Fitting a nanobody to a ZGRF1-like domain

How can one binder suit a surface that mixes oily side chains, aromatic rings, exposed backbone and charges of both signs? Any polar group it buries gives up water and needs a partner in return. This is the problem posed by our target, a 5'-3' DNA helicase ZGRF1-like N-terminal domain-containing protein from Sordariomycetes. All structures and binding effects described here are predicted by computation, and none is measured in a laboratory.

Target sequence: MSGSAPSTATVLEFRCLFTHDLRRKQKRWQDGRLKYHYFNARVMVYDERGNSVGDMHWHGDYDFGEGEEVQLERGGVIVQVEELVERRETDLSELVDKRLQEKQQRQIQQLARELCAIKATATE

Starting nanobody: QVQLVESGGGLVQPGRSLRLSCAASGYPVSLLYMAWYRQAPGKQRELVASIDSDGITDYADSVKGRFTISRDNGKNTVYLQMNSLKPEDTAVYYCNVARGEYWGQGTQVTVSS

The two are predicted to dock like this:
């Protein structure tokens, strides 16, 4: 006896190479990891240390995957997508809640910076 | 649980307009990749229009300039405004979330004189 299964969304993780050398003929490639989230079609790229390199949304009419070469919308890099490392199903509520929290946290940080700037001008 | 309900289909004459609605429950449409697909008899399902979480839209070449996808976050609903309808637009139209993972039941659009 069970109710309906919780809603999930696919997350793909790939090895990748990325480069900041957009215009050089000899490009310097770095190793990275790429996550592709089905729920919002977002591609996110990280370096080997886990630092964010950049991201984009995938609008193609076919599934994003191995062999793609894309220039990220944010981050100023070209990415070559290598082999798939992991395919998993993640709780959709968890993904959505995390995105909401990220948006709220950025709003709080922006307000704090604005308040700090007001305080600095007031103490001159 | 994601649930999607399409409405707004019907029988119309060529050159007329229809507006399809996709009401979503469970999650805010503003955080999801959402799309309209259609499937005509004997053909494969095809992407018609999409809207991403940043509000960026995309369209199949066959509908550019005639169809507009939009959303109303307050009603948690995505729309497809279909203008200048042609007989080749006849199909069942499906709302989709998460790149093909969740589908509505479909709504029939028939364009015929």
């Amino acid at each position: 006896m069970s109710g309906s299964a919780p809603s999930t969304a696919t997350v793909l993780e790939f090895r990748c190479l990325f480069t900041h050398d957009l215009r050089r003929k000899q490009k310097r490639w770095q190793d990275g990891r790429l996550k592709y989230h089905y729920f919002n079609a977002r591609v996110m790229v990280y370096d080997e240390r886990g630092n964010s390199v950049g991201d984009m949304h995938w609008h193609g009419d076919y599934d994003f995957g191995e062999g793609e070469e894309v220039q990220l919308e944010r981050g100023g890099v070209i990415v070559q997508v290598e082999e798939l490392v992991e395919r998993r199903e993640t709780d959709l509520s968890e993904l959505v809640d995390k995105r909401l929290q990220e948006k709220q946290q950025r709003q709080i940080q922006q307000l704090a910076r604005e308040l700090c700037a007001i305080k600095a001008t007031a103490t001159e | 649980q994601v649930q999607l309900v399409e409405s707004g289909g019907g029988l119309v004459q060529p050159g007329r307009s229809l507006r399809l609605s996709c009401a979503a429950s469970g999650y805010p449409v503003s955080l999801l990749y959402m799309a309209w697909y259609r499937q005509a008899p004997g053909k494969q399902r095809e992407l018609v229009a999409s809207i991403d979480s940043d509000g960026i839209t995309d369209y199949a070449d066959s509908v550019k300039g005639r169809f507009t996808i939009s959303r109303d976050n307050g009603k948690n609903t995505v729309y497809l405004q279909m203008n200048s309808l042609k007989p080749e637009d006849t199909a069942v139209y499906y709302c989709n979330v998460a790149r093909g993972e969740y589908w509505g039941q479909g709504t029939q659009v028939t364009v015929s004189s």

Residues are numbered sequentially along each chain, without an antibody numbering scheme. Each design makes one swap in the nanobody and is compared with the best design so far.

Problem: Does p.Leu31Asp, in CDR1, improve recognition of the target?

Solution: No, predicted recognition worsens greatly. The binder's Leu31 rests against Leu100 and Lys103 on a target helix, whereas the variant finds no reliable binding position. Aspartate might seem a good partner for lysine, but the loss of nonpolar packing probably matters more.

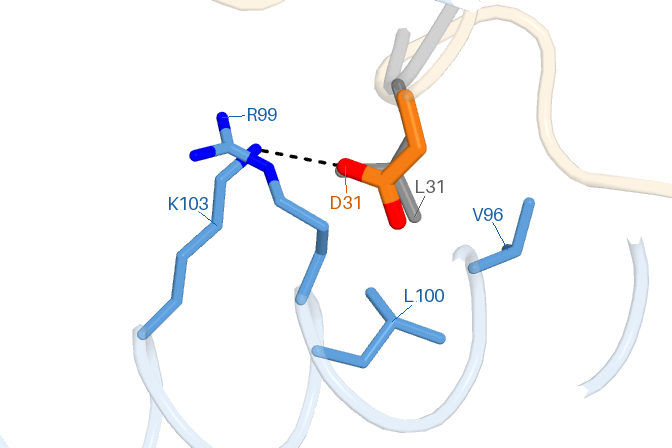
The p.Leu31Asp swap near target Val96, Arg99, Leu100 and Lys103, with the old side chain gray, the new one orange and target residues blue. Dashes in these pictures mark polar contacts in a single prediction; some don't hold up in repeat predictions, and the text doesn't count them.

Problem: If the binder carried p.Ser53Phe, in CDR2, would binding get stronger?

Solution: No, it is expected to weaken sharply. The binder's Ser53 hydrogen bonds to target His57, and with phenylalanine the complex cannot be modelled with confidence. The ring cannot replace that bond and may also crowd the site.

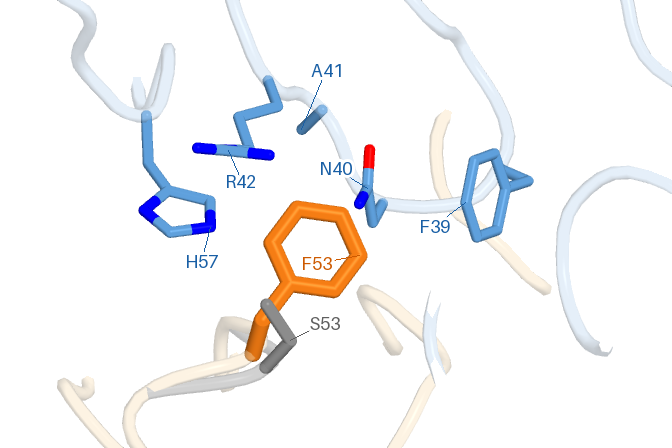
The p.Ser53Phe variant overlaid on the earlier pose, near target Asn40 and His57.

Problem: How does p.Glu101Tyr, in CDR3, affect the bound state?

Solution: The modelled bound state is strongly destabilised. The binder's Glu101 lies against target Ala9, Thr10 and Tyr38 and hydrogen bonds to Thr10, including its backbone, although it sits near the like charge of target Glu89. Tyrosine removes that repulsion but yields no dependable pose, perhaps because a rigid ring cannot reproduce the bonds.

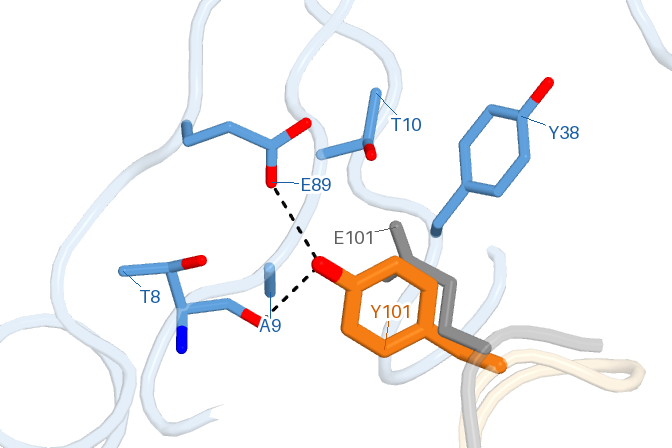
The p.Glu101Tyr swap near target Thr10, Tyr38 and Glu89.

Problem: Is p.Asp54His, in CDR2, an upgrade for binding?

Solution: No, it is predicted to be a large downgrade. The binder's Asp54 forms a salt bridge with target Arg74, and the histidine variant has no convincing placement. Histidine carries no negative charge, so losing the ion pair is a likely cause.

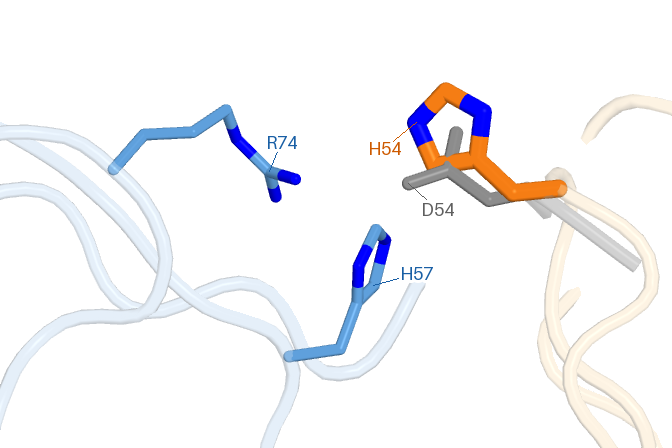
The p.Asp54His variant overlaid on the earlier pose, near target His57 and Arg74.

Problem: Does the p.Glu101Arg variant hold onto the target as well as before?

Solution: No, it is predicted to hold on far less well. Reversing the charge could in principle attract target Glu89, yet no trustworthy complex emerges. Arginine is longer than glutamate and its tip only donates hydrogen bonds, so it probably cannot keep the original fit at target Thr10.

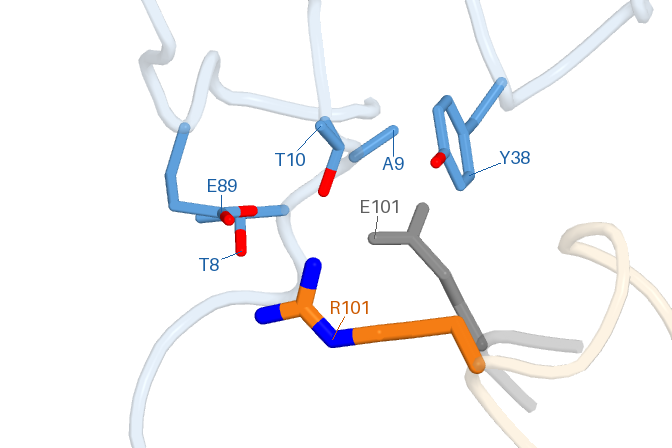
The p.Glu101Arg variant overlaid on the earlier pose, near target Thr10, Tyr38 and Glu89.

Problem: Does p.Tyr33Asp, in CDR1, outperform the best design so far at binding?

Solution: No, it underperforms badly in the prediction. The binder's Tyr33 makes a backbone-to-backbone hydrogen bond with target Phe39 and leans on target Asn40 and Ala41. Aspartate has the same backbone, but its pose is uncertain, which suggests that a short, charged side chain poorly replaces the ring's packing.

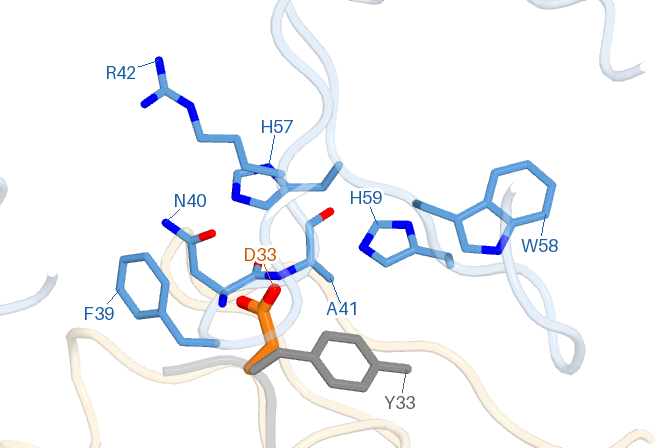
The p.Tyr33Asp variant overlaid on the earlier pose, near target Phe39, Asn40 and Ala41.

Problem: Does p.Ala98Met, in CDR3, confer better recognition?

Solution: No, computed recognition worsens. The binder's Ala98 touches target Phe39, and methionine keeps this contact while reaching target Pro6 and Ala9. Elsewhere, binder Tyr102 shifts from target Ser7 toward Ala5 and Pro6, and hydrogen bonds vanish between binder Val2 and target Ser7 and between binder Tyr27 and target Ser93. The extra bulk seems to gain contacts by disturbing its neighbours.

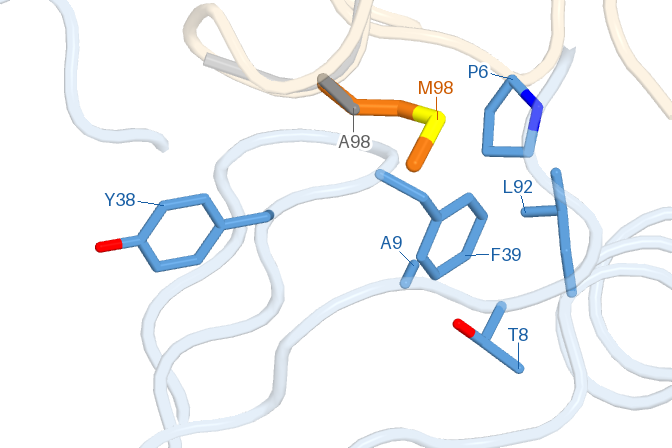
The p.Ala98Met swap near target Pro6, Ala9 and Phe39.

Problem: Would binding get stronger with p.Glu101Leu?

Solution: No, it is predicted to become much weaker. Leucine is uncharged and close to glutamate in size, but the variant cannot be placed reliably. Its side chain has no way to hydrogen bond with target Thr10, and relief from the repulsion of target Glu89 apparently cannot compensate.

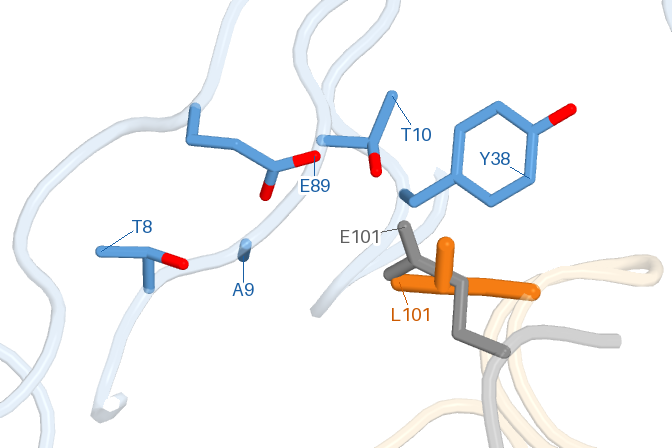
The p.Glu101Leu swap near target Ala9, Thr10, Tyr38 and Glu89.

Problem: What is the impact of p.Pro28Thr, in CDR1, on the bound state?

Solution: The bound state is predicted to be far less stable. The binder's Pro28 only grazes target Val96, so contacts do not explain why threonine leaves the pose in doubt. Proline restricts the backbone and may help hold CDR1 in shape.

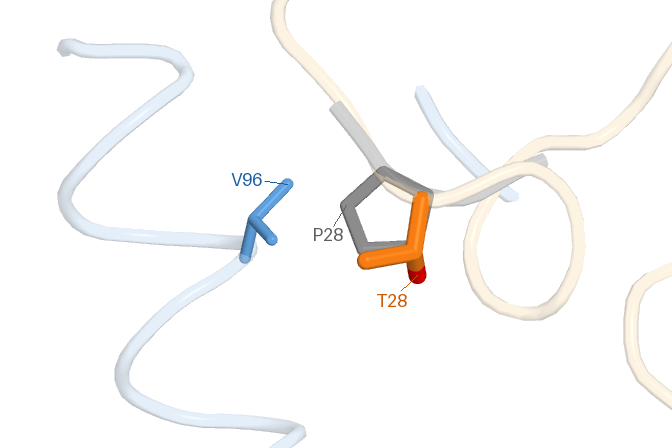
The p.Pro28Thr variant overlaid on the earlier pose, near target Val96.

Problem: Is p.Glu101Gln an upgrade over the best design so far?

Solution: Yes, it is a predicted upgrade, and the swap is carried forward. Glutamine keeps the hydrogen bonds to target Thr10 and the packing on Ala9 and Tyr38, although packing on Thr10 slackens, as does that of binder Ala98 on target Phe39. The gain probably comes from removing the negative charge beside target Glu89 while preserving glutamate's shape and bonding, a combination that tyrosine, arginine and leucine lack.

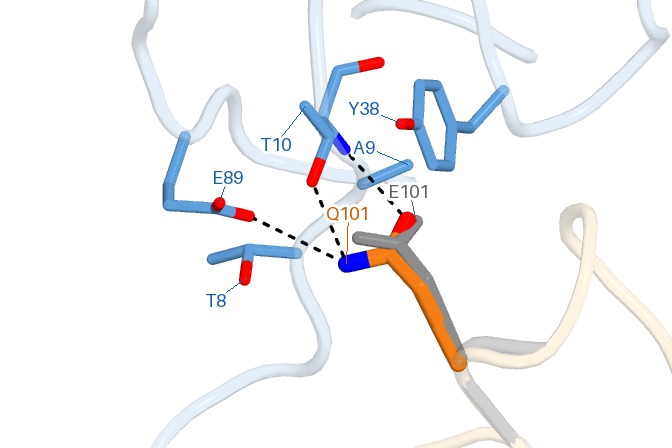
The p.Glu101Gln swap near target Ala9, Thr10, Tyr38 and Glu89.

Problem: With p.Tyr102Ser, in CDR3, does the binder hold on as well as before?

Solution: No, its predicted hold is far poorer. The binder's Tyr102 lies along target Ser7 and Thr8 and hydrogen bonds to the Thr8 backbone. With serine, no credible pose is found. It retains a hydroxyl group but presumably lacks the reach and surface of a ring.

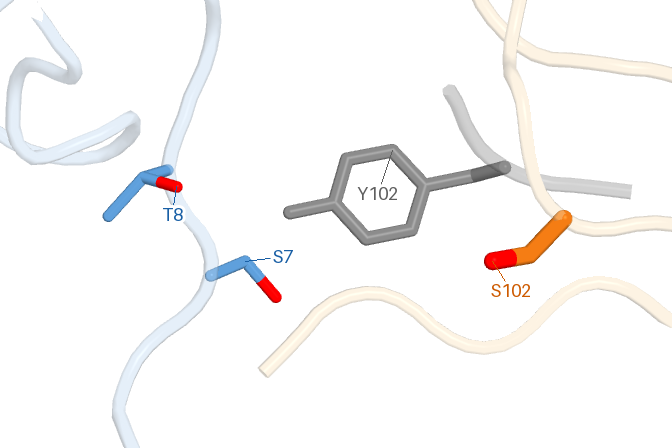
The p.Tyr102Ser variant overlaid on the earlier pose, near target Ser7 and Thr8.

Problem: Does the p.Tyr33Gln variant bind better than the best design so far?

Solution: No, it is computed to underperform. Glutamine keeps the backbone bond with target Phe39 and the contacts with Asn40 and Ala41. Binder Ala98 gains packing on target Tyr38, but binder Asp52 loses it on target His59, as does binder Arg99 on target Ala41. Tyrosine may therefore support the surrounding interface in a way that neither glutamine nor aspartate can.

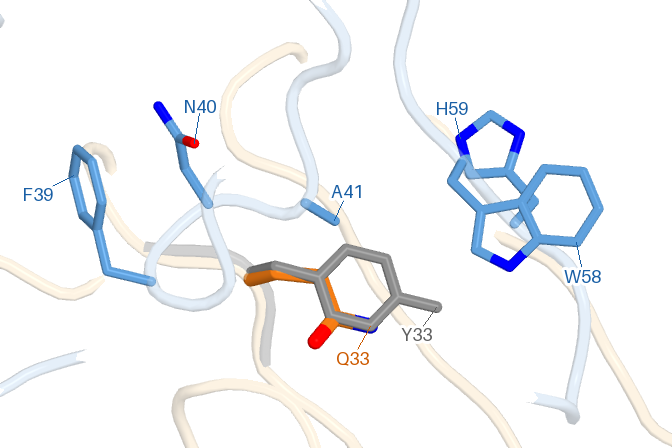
The p.Tyr33Gln swap near target Phe39, Asn40, Ala41 and His59.

Problem: Does p.Ser50Gly, in CDR2, improve recognition?

Solution: No, predicted recognition is about the same, and serine stays. The binder's Ser50 just brushes target His59, while glycine makes no lasting contact. Binder Tyr33 and Asp58 now meet His59 and binder Ala98 meets target Tyr38, while binder Arg99 slips off target Ala41. These adjustments appear to balance out.

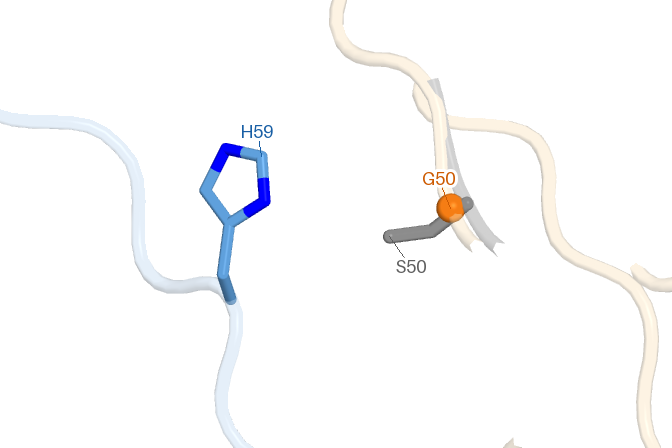
The p.Ser50Gly swap near target His59.

Problem: If the binder carried p.Ala98Asp, would its binding strengthen?

Solution: No, it is expected to weaken greatly. The binder's Ala98 sits in light contact with target Tyr38 and Phe39, and aspartate gives no well-supported complex. A charge beside these aromatic residues probably loses water without gaining a partner. Together with the methionine result, this points to a small, uncharged side chain here.

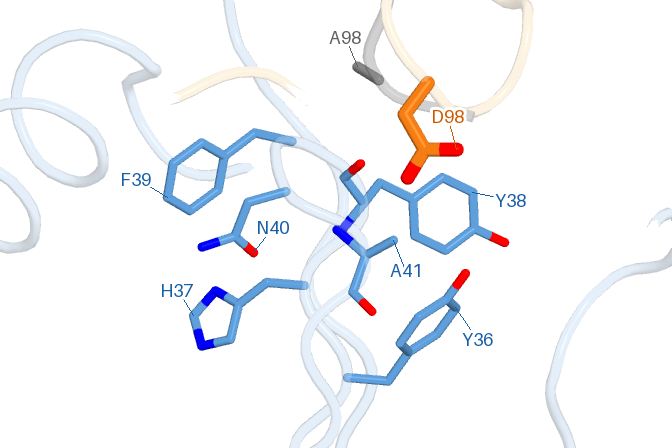
The p.Ala98Asp variant overlaid on the earlier pose, near target Tyr38 and Phe39.

Problem: How would you characterise the impact of p.Ser53Leu on the bound state?

Solution: The computed bound state is severely destabilised. Leucine cannot make serine's hydrogen bond to target His57, and the variant's placement is unreliable. As with phenylalanine, a larger nonpolar group seems ill suited to these polar surroundings.

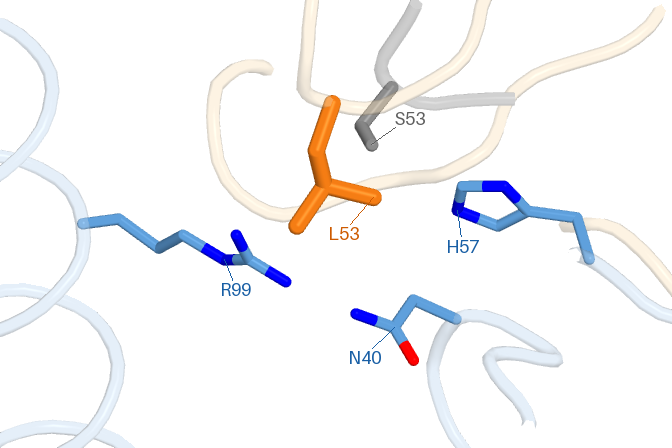
The p.Ser53Leu swap near target Asn40, His57 and Arg99.

Problem: Is p.Ser53Asp an upgrade for binding?

Solution: Yes, it is predicted to be an upgrade, and it joins p.Glu101Gln in the best design so far. Aspartate keeps the hydrogen bond to target His57, adds packing and a hydrogen bond at target Asn40, and forms a salt bridge with the target's Arg99. Its backbone also hydrogen bonds to target Lys103. A compact acid probably suits this spot because donors and positive charges surround it.

Other contacts shift too. Binder Leu31 replaces Tyr27 against target Val96, binder Tyr33 replaces Ile56 against target His59, and binder Tyr27 reaches target Ser7.

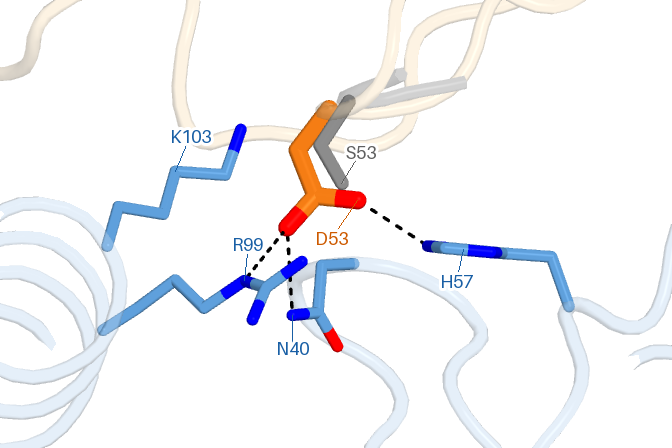
The p.Ser53Asp swap near target Asn40, His57, Arg99 and Lys103.

Problem: Does the p.Tyr102His variant still hold onto the target as well?

Solution: Yes, about as well in the prediction, so tyrosine stays. Histidine preserves the packing on target Ser7 and the bond to the Thr8 backbone, with less packing on Thr8. Binder Val2 gains contact with target Leu92, while binder Tyr33 loses target His59. A polar ring seems to supply what serine could not.

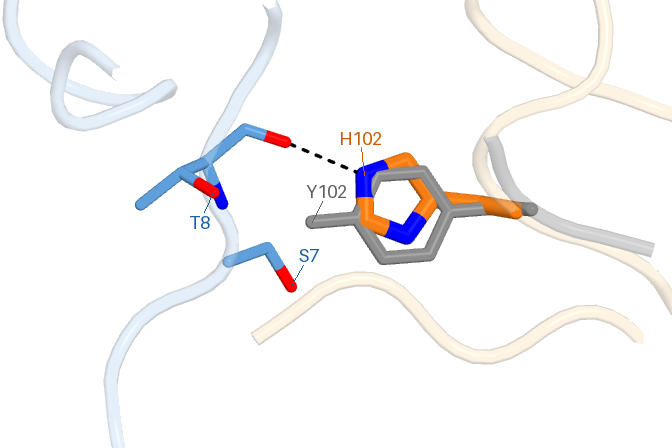
The p.Tyr102His swap near target Ser7 and Thr8.

Problem: Does p.Tyr27Phe, in CDR1, outperform the best design so far?

Solution: No, they are predicted to perform alike, and the swap is not kept. Like binder Tyr27, phenylalanine rests on target Ser7, Leu92 and Ser93, and it also reaches Val96. The ring appears to do the work here, with little need for the hydroxyl.

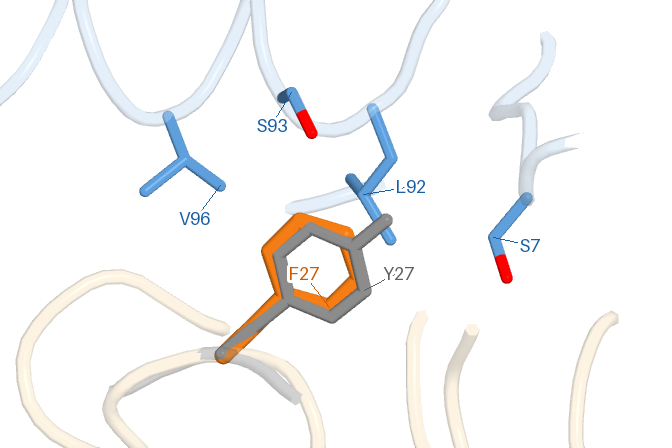
The p.Tyr27Phe swap near target Ser7, Leu92, Ser93 and Val96.

The best design overall carries p.Ser53Asp+p.Glu101Gln. Its interface is modelled with confidence, and it is predicted to bind far better than the starting nanobody.

Final sequence: QVQLVESGGGLVQPGRSLRLSCAASGYPVSLLYMAWYRQAPGKQRELVASIDDDGITDYADSVKGRFTISRDNGKNTVYLQMNSLKPEDTAVYYCNVARGQYWGQGTQVTVSS

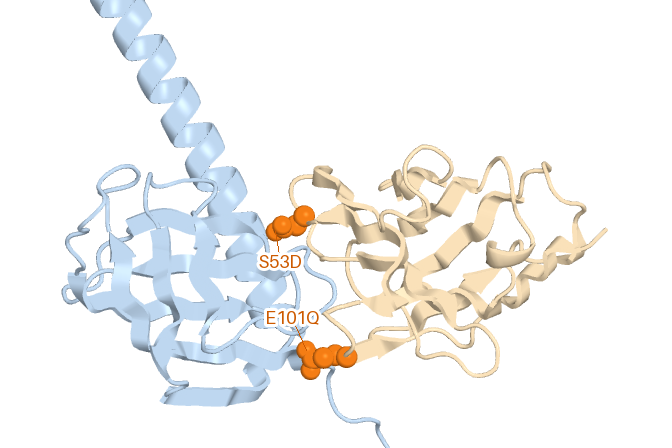
The whole final complex, with the target pale blue, the binder pale orange and the side chains that differ from the start as orange spheres.

What does this target want from a binder? Around its His57, Arg99 and Lys103, the predictions favor aspartates at binder positions 53 and 54. In the final model both pair with target Arg99, and Asp54 pairs with target Lys103 too, in place of its starting partner Arg74. At binder position 101 they favor neutral glutamine, which hydrogen bonds to target Thr10 and, in the final model, Glu89. The binder's own Arg99 bonds to target Tyr36 and the backbones of Trp58, Gly60 and Tyr62, so it looks central, though it remains untested.

For packing, the predictions favor leucine at binder position 31 and an aromatic ring at 27 against the target helix, with proline at 28. They also favor tyrosine at 33, tyrosine or histidine at 102, and small alanine at 98, while position 50 accepts serine or glycine. They disfavor aspartate at the packing positions 31, 33 and 98, bulky nonpolar groups at 53, loss of the acid at 54, and any side chain at 101 that cannot keep the hydrogen bonds to target Thr10.